An arginine projects from a loop of Synechococcus large ribosomal subunit protein uL18, in a site that also takes in an aromatic sheet surface and a charged helix. The binder is an antibody Fv. All structures and binding outcomes here are computed, and none comes from an experiment.

Target: MKTSRKITTQRRHRRIRRKVFGTAERPRLAVFRSHRHIYAQVIDDVAQHTLASASTLDRELREKFKETGTATQEAAALVGRSVAERALQMGISRVVFDRGGKLYHGRVQALAEAAREAGLQF

Starting design: VH: QVQLVQSGAEVKKPGASVKVSCKGSGYSDGYIIMHWVRQAPGQRLEWIGEIIWNFPFTKYNQKFKGRVTLTVDISASTAYMELSSLRSEDTAVYYCARDHDDDEFDALAIWGQGTLVTVSS VL: DVVMTQSPLSLPVTPGEPASISCRSSQSLEFYKGEQYLNWYLQKPGQSPQLLIYGASNRASGVPDRFSGSGSGTDFTLKISRVEAEDVGVYYCMQSYDIPRTFGQGTKVEIK

Predicted complex (target, then binder):
């Protein structure tokens, strides 16, 4: 991580955009969206490893994805529910949400709402 | 035009590791899936795994579980495949490949030139 | 793993004649809205593979219209309407339906 302390703080009108950061106590729920797929990970950024993950590539949900497709809000909700359930099984209930620079809308919103419904707090 | 440029040929002994690089221009947005495929002499193509650019979600062929690690360096526009505990049967040409349009059937539209890895005692 | 089986494995052809290559999968590659997760590649001598057909029937950019793909479910066909000398090489089908992705054995097309 680069720090701004080495550089004299520049003009107040320029801001470096902050990155969402997860810890073991409150990991980062990161979402990545492609044209055909959506992926979610619960990440401990201190330890730099993934604690839980889910995606539209998961075989466990394949029959459901054959009905919903993989690029839909319904599919995103299934992914959100699945990653939340897996995180809860690992003892993780509190996360910080990282929408990956995407607006809180559409598939990203559907994933997040399903994760909350499944019991994740953020 | 997107081109994938791989590191040069390598000769390794059994038990060693190899790390093959795959550099591609214009990969800054994180919507690219990079695949790795190998071809042993006279054999069919064999898929090794895939990694999502800027979101290190990986899937591996179980055949390589525990021996292969896929990584990306976004600032260098470079993907890496590392294969450890090399055996003579790992002698092959290793390719990186990706879809031209993000995730269209995972149809490997763009291929690197290949990297020959020779494992010999 | 999904097993991909090509036939024939060797296909000698006379220039100007048609060629046909079959690919069968051990399970259906059909997904949402009838999409078929089957792709075709040509590996010319000494070269990397190149994409010919994606999604069973879609010609990749720059691929001549003498190449066509068809089929669904478990049975797929690549056709070359008039083989040219530049078409020699090994043709592979690949399924992208499941992990691991798997390829057929290859069909070597050569001029007799």
């Amino acid at each position: 991580m680069k720090t701004s302390r080495k550089i004299t703080t520049q003009r107040r009108h320029r801001r470096i955009r902050r990155k969402v950061f997860g810890t073991a106590e409150r990991p980062r729920l990161a979402v990545f969206r492609s044209h055909r797929h959506i992926y979610a990970q619960v990440i401990d950024d201190v330890a730099q490893h993934t604690l839980a993950s889910a995606s539209t590539l998961d075989r466990e949900l394949r029959e459901k994805f054959k009905e919903t497709g993989t690029a839909t809000q319904e599919a995103a909700a299934l992914v959100g529910r699945s990653v939340a359930e897996r995180a809860l099984q690992m003892g993780i209930s509190r996360v910080v949400f990282d929408r990956g620079g995407k607006l809180y809308h559409g598939r990203v919103q559907a994933l997040a709402e399903a994760a909350r419904e499944a019991g994740l707090q953020f | 035009q997107v081109q994938l440029v791989q590191s040069g040929a390598e000769v390794k002994k059994p038990g060693a590791s190899v790390k093959v690089s795959c550099k591609g221009s214009g990969y800054s947005d994180g919507y690219i899936i990079m695949h790795w495929v190998r071809q042993a002499p006279g054999q069919r193509l064999e898929w090794i795994g895939e990694i999502i650019w800027n979101f290190p979600f990986t899937k591996y062929n179980q055949k390589f579980k525990g021996r292969v690690t896929l990584t990306v360096d976004i600032s260098a526009s470079t993907a890496y495949m590392e294969l450890s505990s090399l055996r003579s049967e790992d002698t092959a040409v290793y390719y990186c490949a990706r879809d031209h349009d993000d995730d269209e059937f995972d149809a490997l539209a763009i291929w690197g030139q290949g990297t020959l890895v020779t494992v010999s005692s | 793993d999904v097993v991909m089986t090509q036939s024939p494995l060797s296909l000698p052809v006379t220039p100007g004649e048609p060629a046909s290559i079959s690919c069968r999968s051990s399970q259906s590659l059909e997904f949402y809205k009838g999409e078929q997760y089957l792709n075709w590649y040509l590996q010319k001598p000494g070269q990397s593979p190149q994409l010919l057909i994606y999604g069973a029937s879609n010609r990749a950019s720059g691929v001549p219209d003498r190449f066509s793909g068809s089929g669904s479910g478990t049975d797929f066909t690549l056709k070359i309407s008039r083989v040219e000398a530049e078409d020699v090489g090994v043709y592979y089908c690949m399924q992208s339906y499941d992990i691991p992705r798997t390829f057929g054995q290859g069909t070597k097309v050569e001029i007799k």

Numbering is sequential along each chain. Binder residues are marked HC (heavy chain) or LC (light chain), and unmarked residues are the target's. At the start, the arginine, R36, meets LC E35 and LC Y37. HC Y31, HC I52, HC F55 and HC F57 cover the sheet around F32 and Y39, while light-chain loops lie along the helix. Each trial edits the parent, the best design so far.

Trial 1 combines HC G30V+D103P with LC Y32S+Y97E. HC G30 grazes F32, HC D103 grazes H35 and R36, LC Y32 covers E67 through G69, and LC Y97 rests on R62. Predicted engagement is greatly reduced relative to the parent. No reliable pose emerges. Losing both tyrosines may be costly, but no edit is isolated.

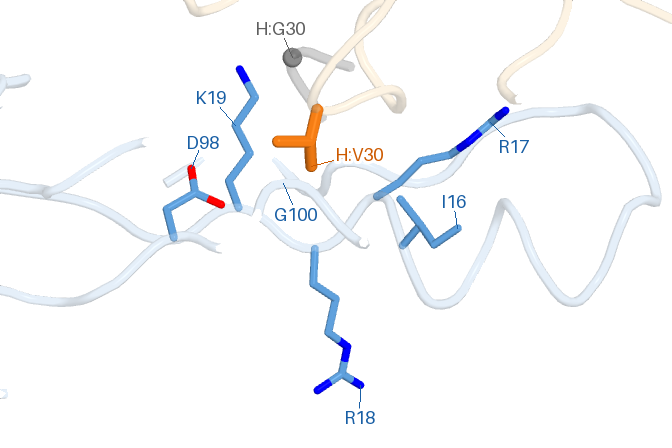
HC G30V, with the old side chain gray, the new one orange, and target residues including R17, R18 and G100 blue. The close-ups each come from a single predicted structure, whose polar contacts are dashed; the description keeps to bonds found in a majority of the models.

Trial 2 makes LC I99R, where the isoleucine only brushes R59. Predicted affinity comes out ahead, and the variant becomes the parent. The arginine lies against L57 and makes a backbone hydrogen bond to R59, while HC F57 trades Q41 and S55 for L57. Better coverage of that leucine plausibly explains the gain.

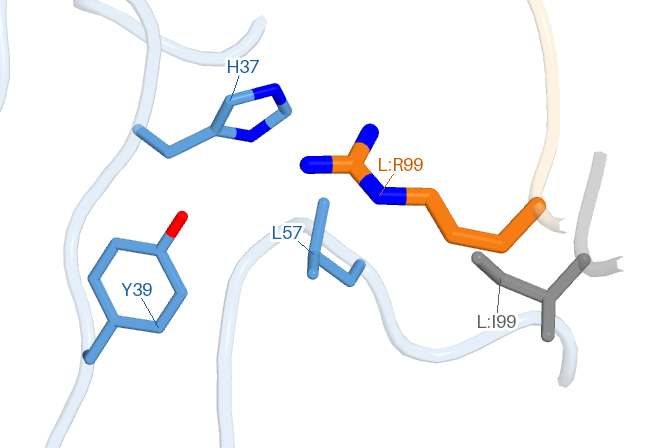
LC I99R with target H37, Y39 and L57.

Trial 3 joins HC I33S to LC F31Q+Y37T+Y97Q. HC I33 skims S34 and Y39, LC F31 contacts F65, K66 and T70, LC Y37 hydrogen-bonds to R36, and LC Y97 holds R62 and K66. Per the model, the set probably impairs recognition severely. The binder cannot be placed with confidence, perhaps because so much aromatic surface disappears at once.

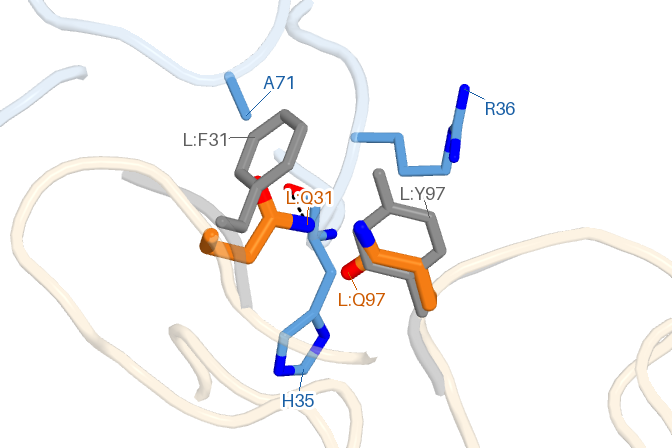
LC F31Q+Y97Q with target H35, R36 and A71.

Trial 4 tests HC G30S at the glycine that grazes F32. The variant is dropped, as it is predicted to bind worse. Serine finds no lasting contact, R36 exchanges its salt bridge with LC E35 for one with HC D106, and HC F55 loses V31. The cost appears indirect.

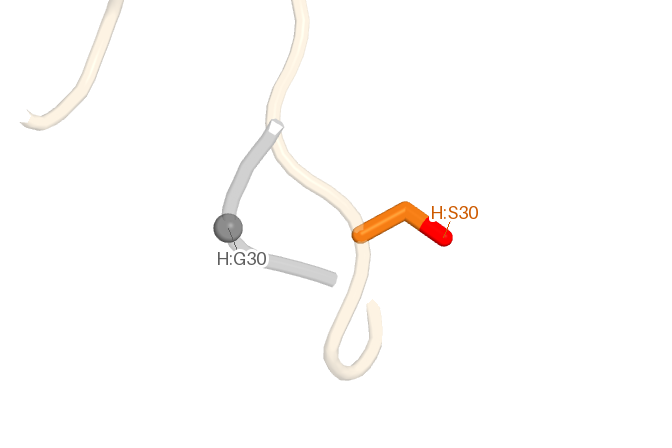
HC G30S, with no target residue close enough to draw.

Trial 5 makes HC F105D, replacing a ring that scarcely reaches R36. Modelled engagement fades. The aspartate hydrogen-bonds to S34 and the R36 backbone, but HC Y31 leaves F32, and hydrogen bonds from HC D106 to H37 and LC Y37 to R36 break. Those losses may outweigh the local gain in this parent.

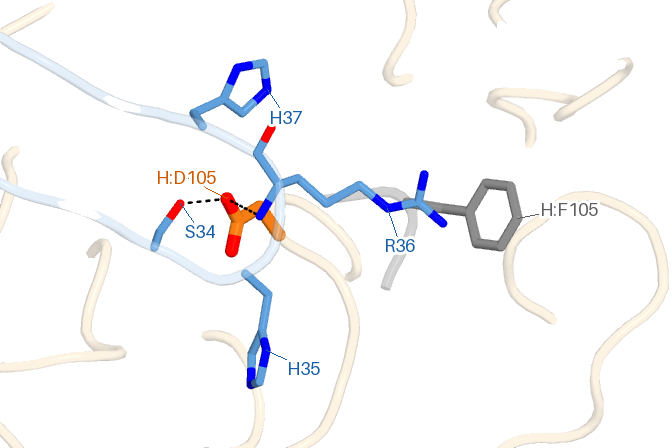
HC F105D with target S34, H35, R36 and H37.

Trial 6 makes HC F55M, where the phenylalanine spans A30, V31, F32, Y39 and Q41. The variant shows much poorer predicted binding and has no dependable pose. Methionine is also hydrophobic, so this patch probably needs the breadth and rigidity of a ring.

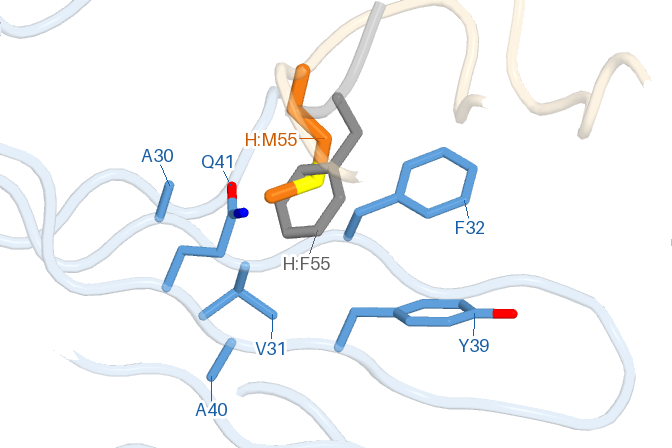
HC F55M with target A30 through F32 and Y39 through Q41.

Trial 7 makes LC R101Y, at a position with no stable target contact. Computed engagement improves, and the edit is carried forward. The tyrosine makes no stable contact either, but HC D106 and LC Y37 close against R36, with HC D106 taking over the salt bridge from LC E35. Removing a nearby positive charge may make R36 easier to accommodate.

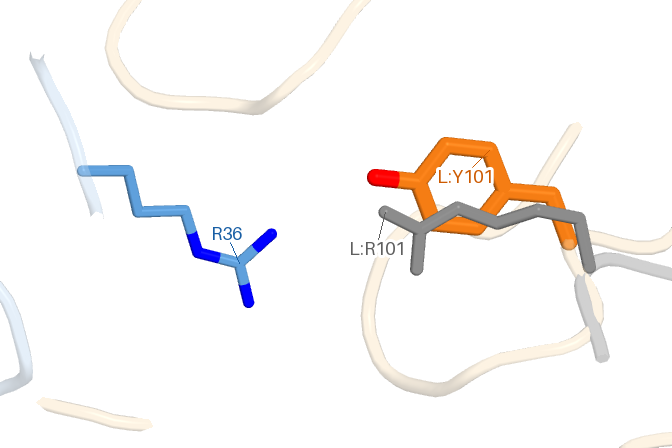
LC R101Y with target R36.

Trial 8 makes HC D106L, replacing the aspartate now paired with R36. Predicted affinity falls behind the parent's. The pose shifts, the leucine settles on L57, and LC Y37 stops packing against R36. Hydrophobic contact seems a poor substitute for the salt bridge.

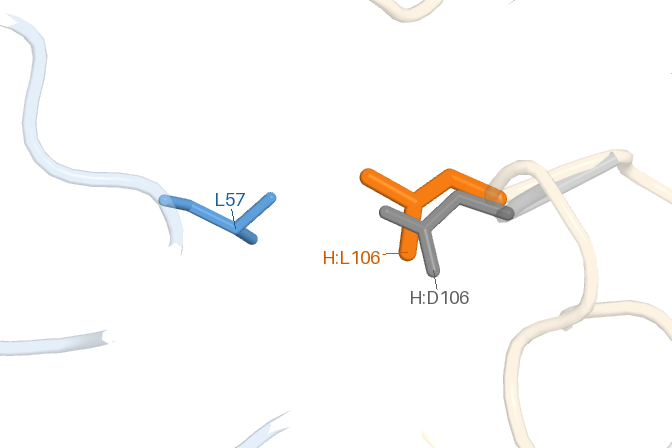
HC D106L with target L57.

Trial 9 combines HC G30N+T58P with the reversions LC R99I+Y101R. Of these residues, only LC R99 steadily touches the target, lying on L57 near the like charge of R36. The model suggests sharply impaired recognition, with no trustworthy pose. Undoing the earlier gains probably contributes, though the HC edits may also hurt.

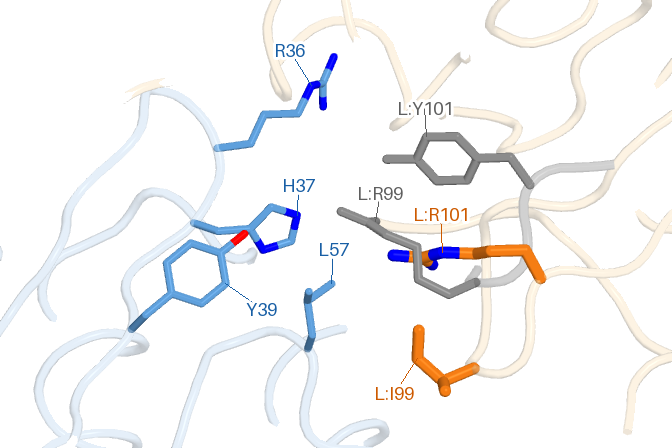
LC R99I+Y101R with target R36, H37, Y39 and L57.

Trial 10 makes LC F31Y, on a ring nestled among R62, F65, K66 and T70. This variant is dropped, with far worse binding expected. No convincing pose remains to show why, but the added hydroxyl may lack room or a polar partner.

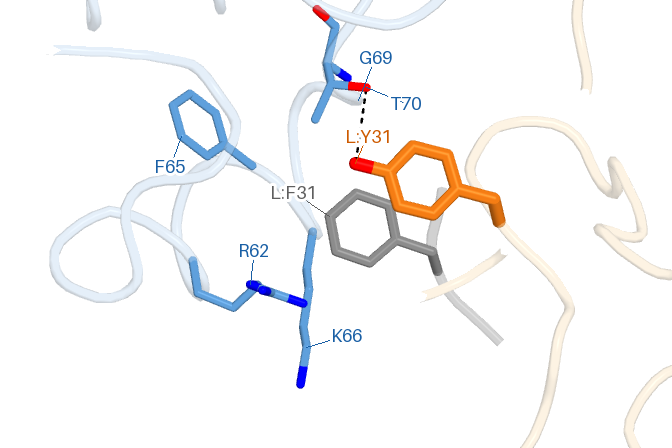
LC F31Y with target R62, F65, K66 and T70.

Trial 11 makes HC G30D+I33F+D99N+D106V. HC I33 rests on F32 and HC D106 pairs with R36, while the others have no steady partner. Predicted engagement fades steeply. In a shifted pose, HC D30 reaches Q10 and H13 and HC F33 adds Y39, but HC V106 holds nothing, and HC I52 and HC F55 lose sheet contacts. The new contacts apparently cannot repay losses at the core.

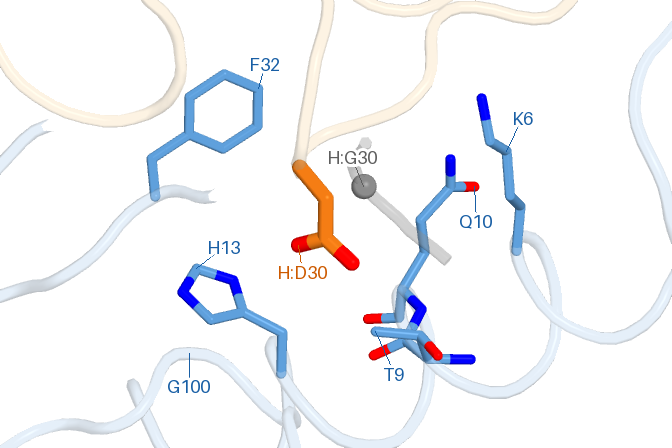
HC G30D with target Q10, H13 and F32.

Trial 12 makes HC I33R, again replacing the isoleucine on F32. Predicted binding is essentially unchanged, so the parent stays. The arginine hydrogen-bonds to Y39 and the pose moves, pairing HC D29 with R12 but separating HC D106 from R36. Gains and losses seem to cancel.

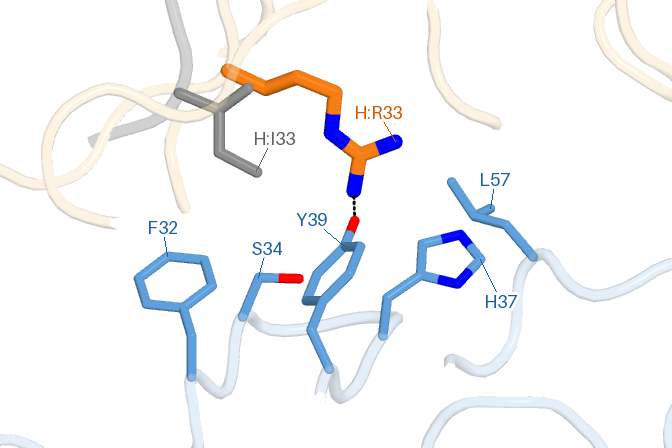
HC I33R with target F32, S34 and Y39.

Trial 13 makes HC D29F, removing a salt bridge to R11. Computed engagement is comparable to that of the parent, which is retained. The ring lies along T3, S4, K6, I7 and Q10, while HC Y31 loses F32. Extra contact with the target's N-terminal stretch appears to bring no net benefit.

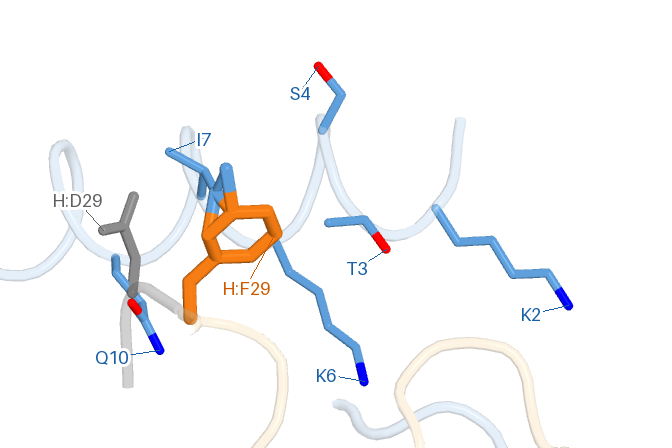
HC D29F with target T3, S4, K6, I7 and Q10.

Trial 14 makes HC G30S+D99N+E104D+F105D. HC E104 brushes R36, and the rest have no consistent contact. Predicted affinity comes out ahead, and all four edits enter the parent. The pose shifts: HC D104 forms a salt bridge with R36, HC D105 hydrogen-bonds to S34 and the backbone of H35 and R36, and LC R99 no longer sits close to R36. An acidic cradle for R36 is the likely benefit. HC G30S and HC F105D each hurt alone in an earlier parent, so context seems to matter, and no single edit earns the credit.

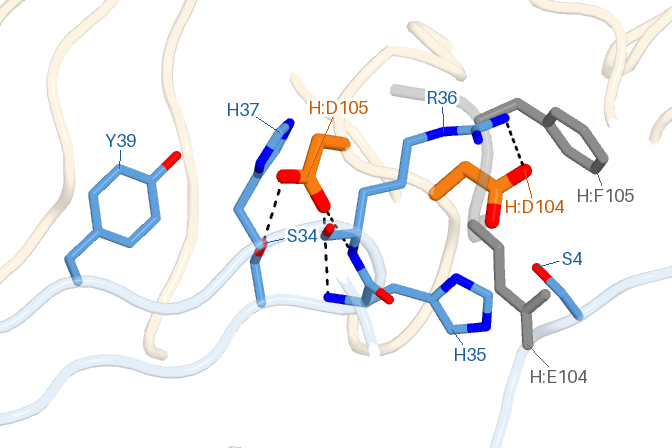
HC E104D+F105D with target S34, H35, R36 and H37.

Trial 15 makes HC S30N+I33F+P56N+D106L. HC S30 grazes Q10, HC I33 contacts F32, HC P56 meets Q41 and I43, and HC D106 pairs with R36. Per the model, recognition probably suffers. The binder moves, placing HC N30 on F32 and HC F33 on Y39, while the proline's contacts and the aspartate's salt bridge vanish. Either loss could be responsible.

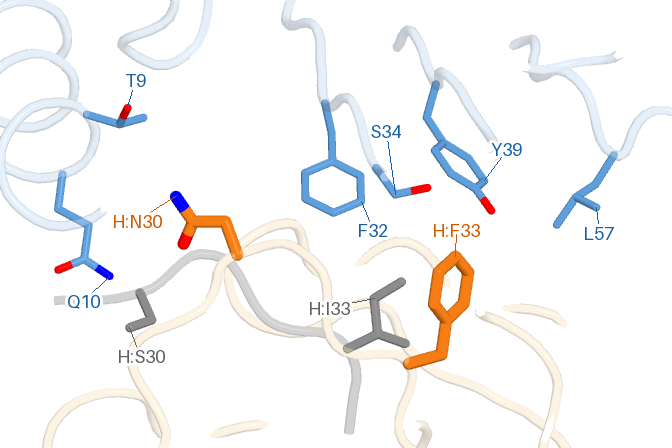
HC S30N+I33F with target Q10, F32 and Y39.

Trial 16 combines HC D104E+D105L+D106G with LC R99E, changing the aspartates around R36 and the arginine on L57. The variant is dropped for far weaker predicted binding. In the altered pose, HC E104 keeps its salt bridge, HC L105 turns to H37 and L57, and HC G106 and LC E99 lose touch with the target. Dismantling much of the cradle plausibly contributes.

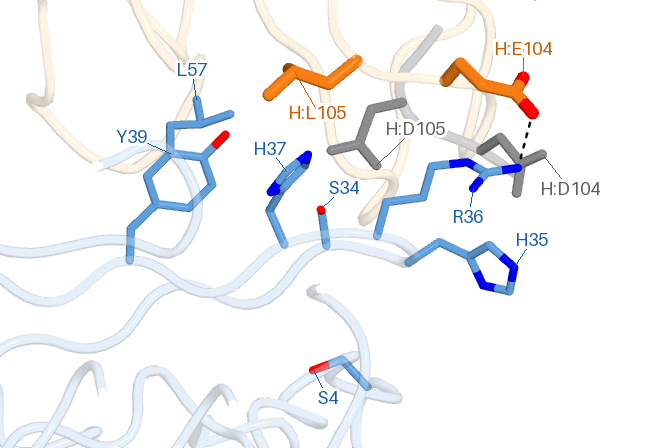
HC D104E+D105L with target R36, H37 and L57.

Trial 17 makes HC I33L, moving the branch point of the side chain on F32. Modelled engagement remains about steady, and the parent stands. The pose shifts, the leucine has no firm contact, and HC Y31 and LC D98 lose interactions. The contacts do not explain why this costs so little.

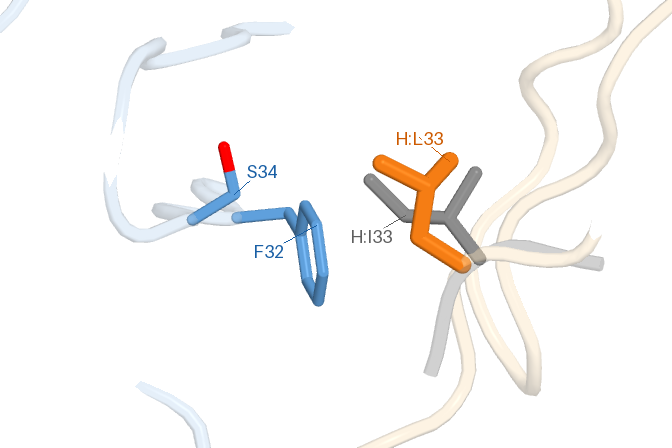
HC I33L with target F32 and S34.

The best design comes from trial 14 and carries HC G30S+D99N+E104D+F105D with LC I99R+R101Y. It is predicted to bind far better than the start, with moderate confidence in the modelled interface.

Final design: VH: QVQLVQSGAEVKKPGASVKVSCKGSGYSDSYIIMHWVRQAPGQRLEWIGEIIWNFPFTKYNQKFKGRVTLTVDISASTAYMELSSLRSEDTAVYYCARNHDDDDDDALAIWGQGTLVTVSS VL: DVVMTQSPLSLPVTPGEPASISCRSSQSLEFYKGEQYLNWYLQKPGQSPQLLIYGASNRASGVPDRFSGSGSGTDFTLKISRVEAEDVGVYYCMQSYDRPYTFGQGTKVEIK

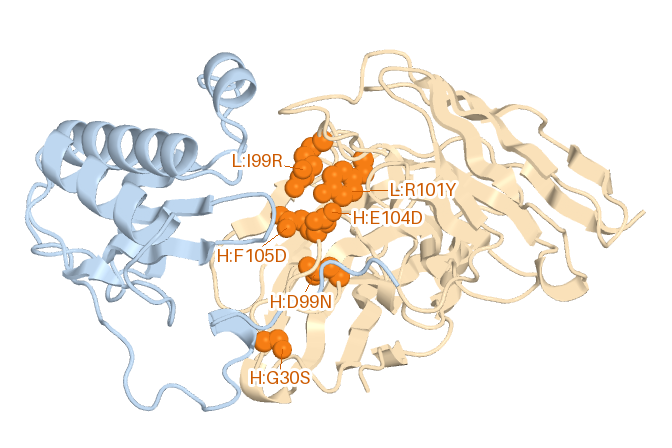
The final complex, with the target pale blue, the binder pale orange, and side chains that differ from the start as orange spheres.

The predictions favor a binder that covers the sheet, the helix and the R36 loop together. On the sheet, they favor an aromatic ring at HC 55, supported by HC Y31, HC I52, HC P56 and HC F57. Along the helix and its adjoining loops, they favor phenylalanine at LC 31 beside LC Y32, an acid at LC 98 facing R59 and R62, and arginine at LC 99 reaching L57. Around R36, they favor aspartates at HC 104 through 106, taken together with their accompanying edits, plus LC Y37 and tyrosine in place of arginine at LC 101.

HC 29 and HC 33 tolerate the single edits tried, without predicted gain. The changes to avoid are methionine at HC 55, tyrosine at LC 31, a nonpolar residue at HC 106, and replacing several light-chain aromatics with polar side chains at once.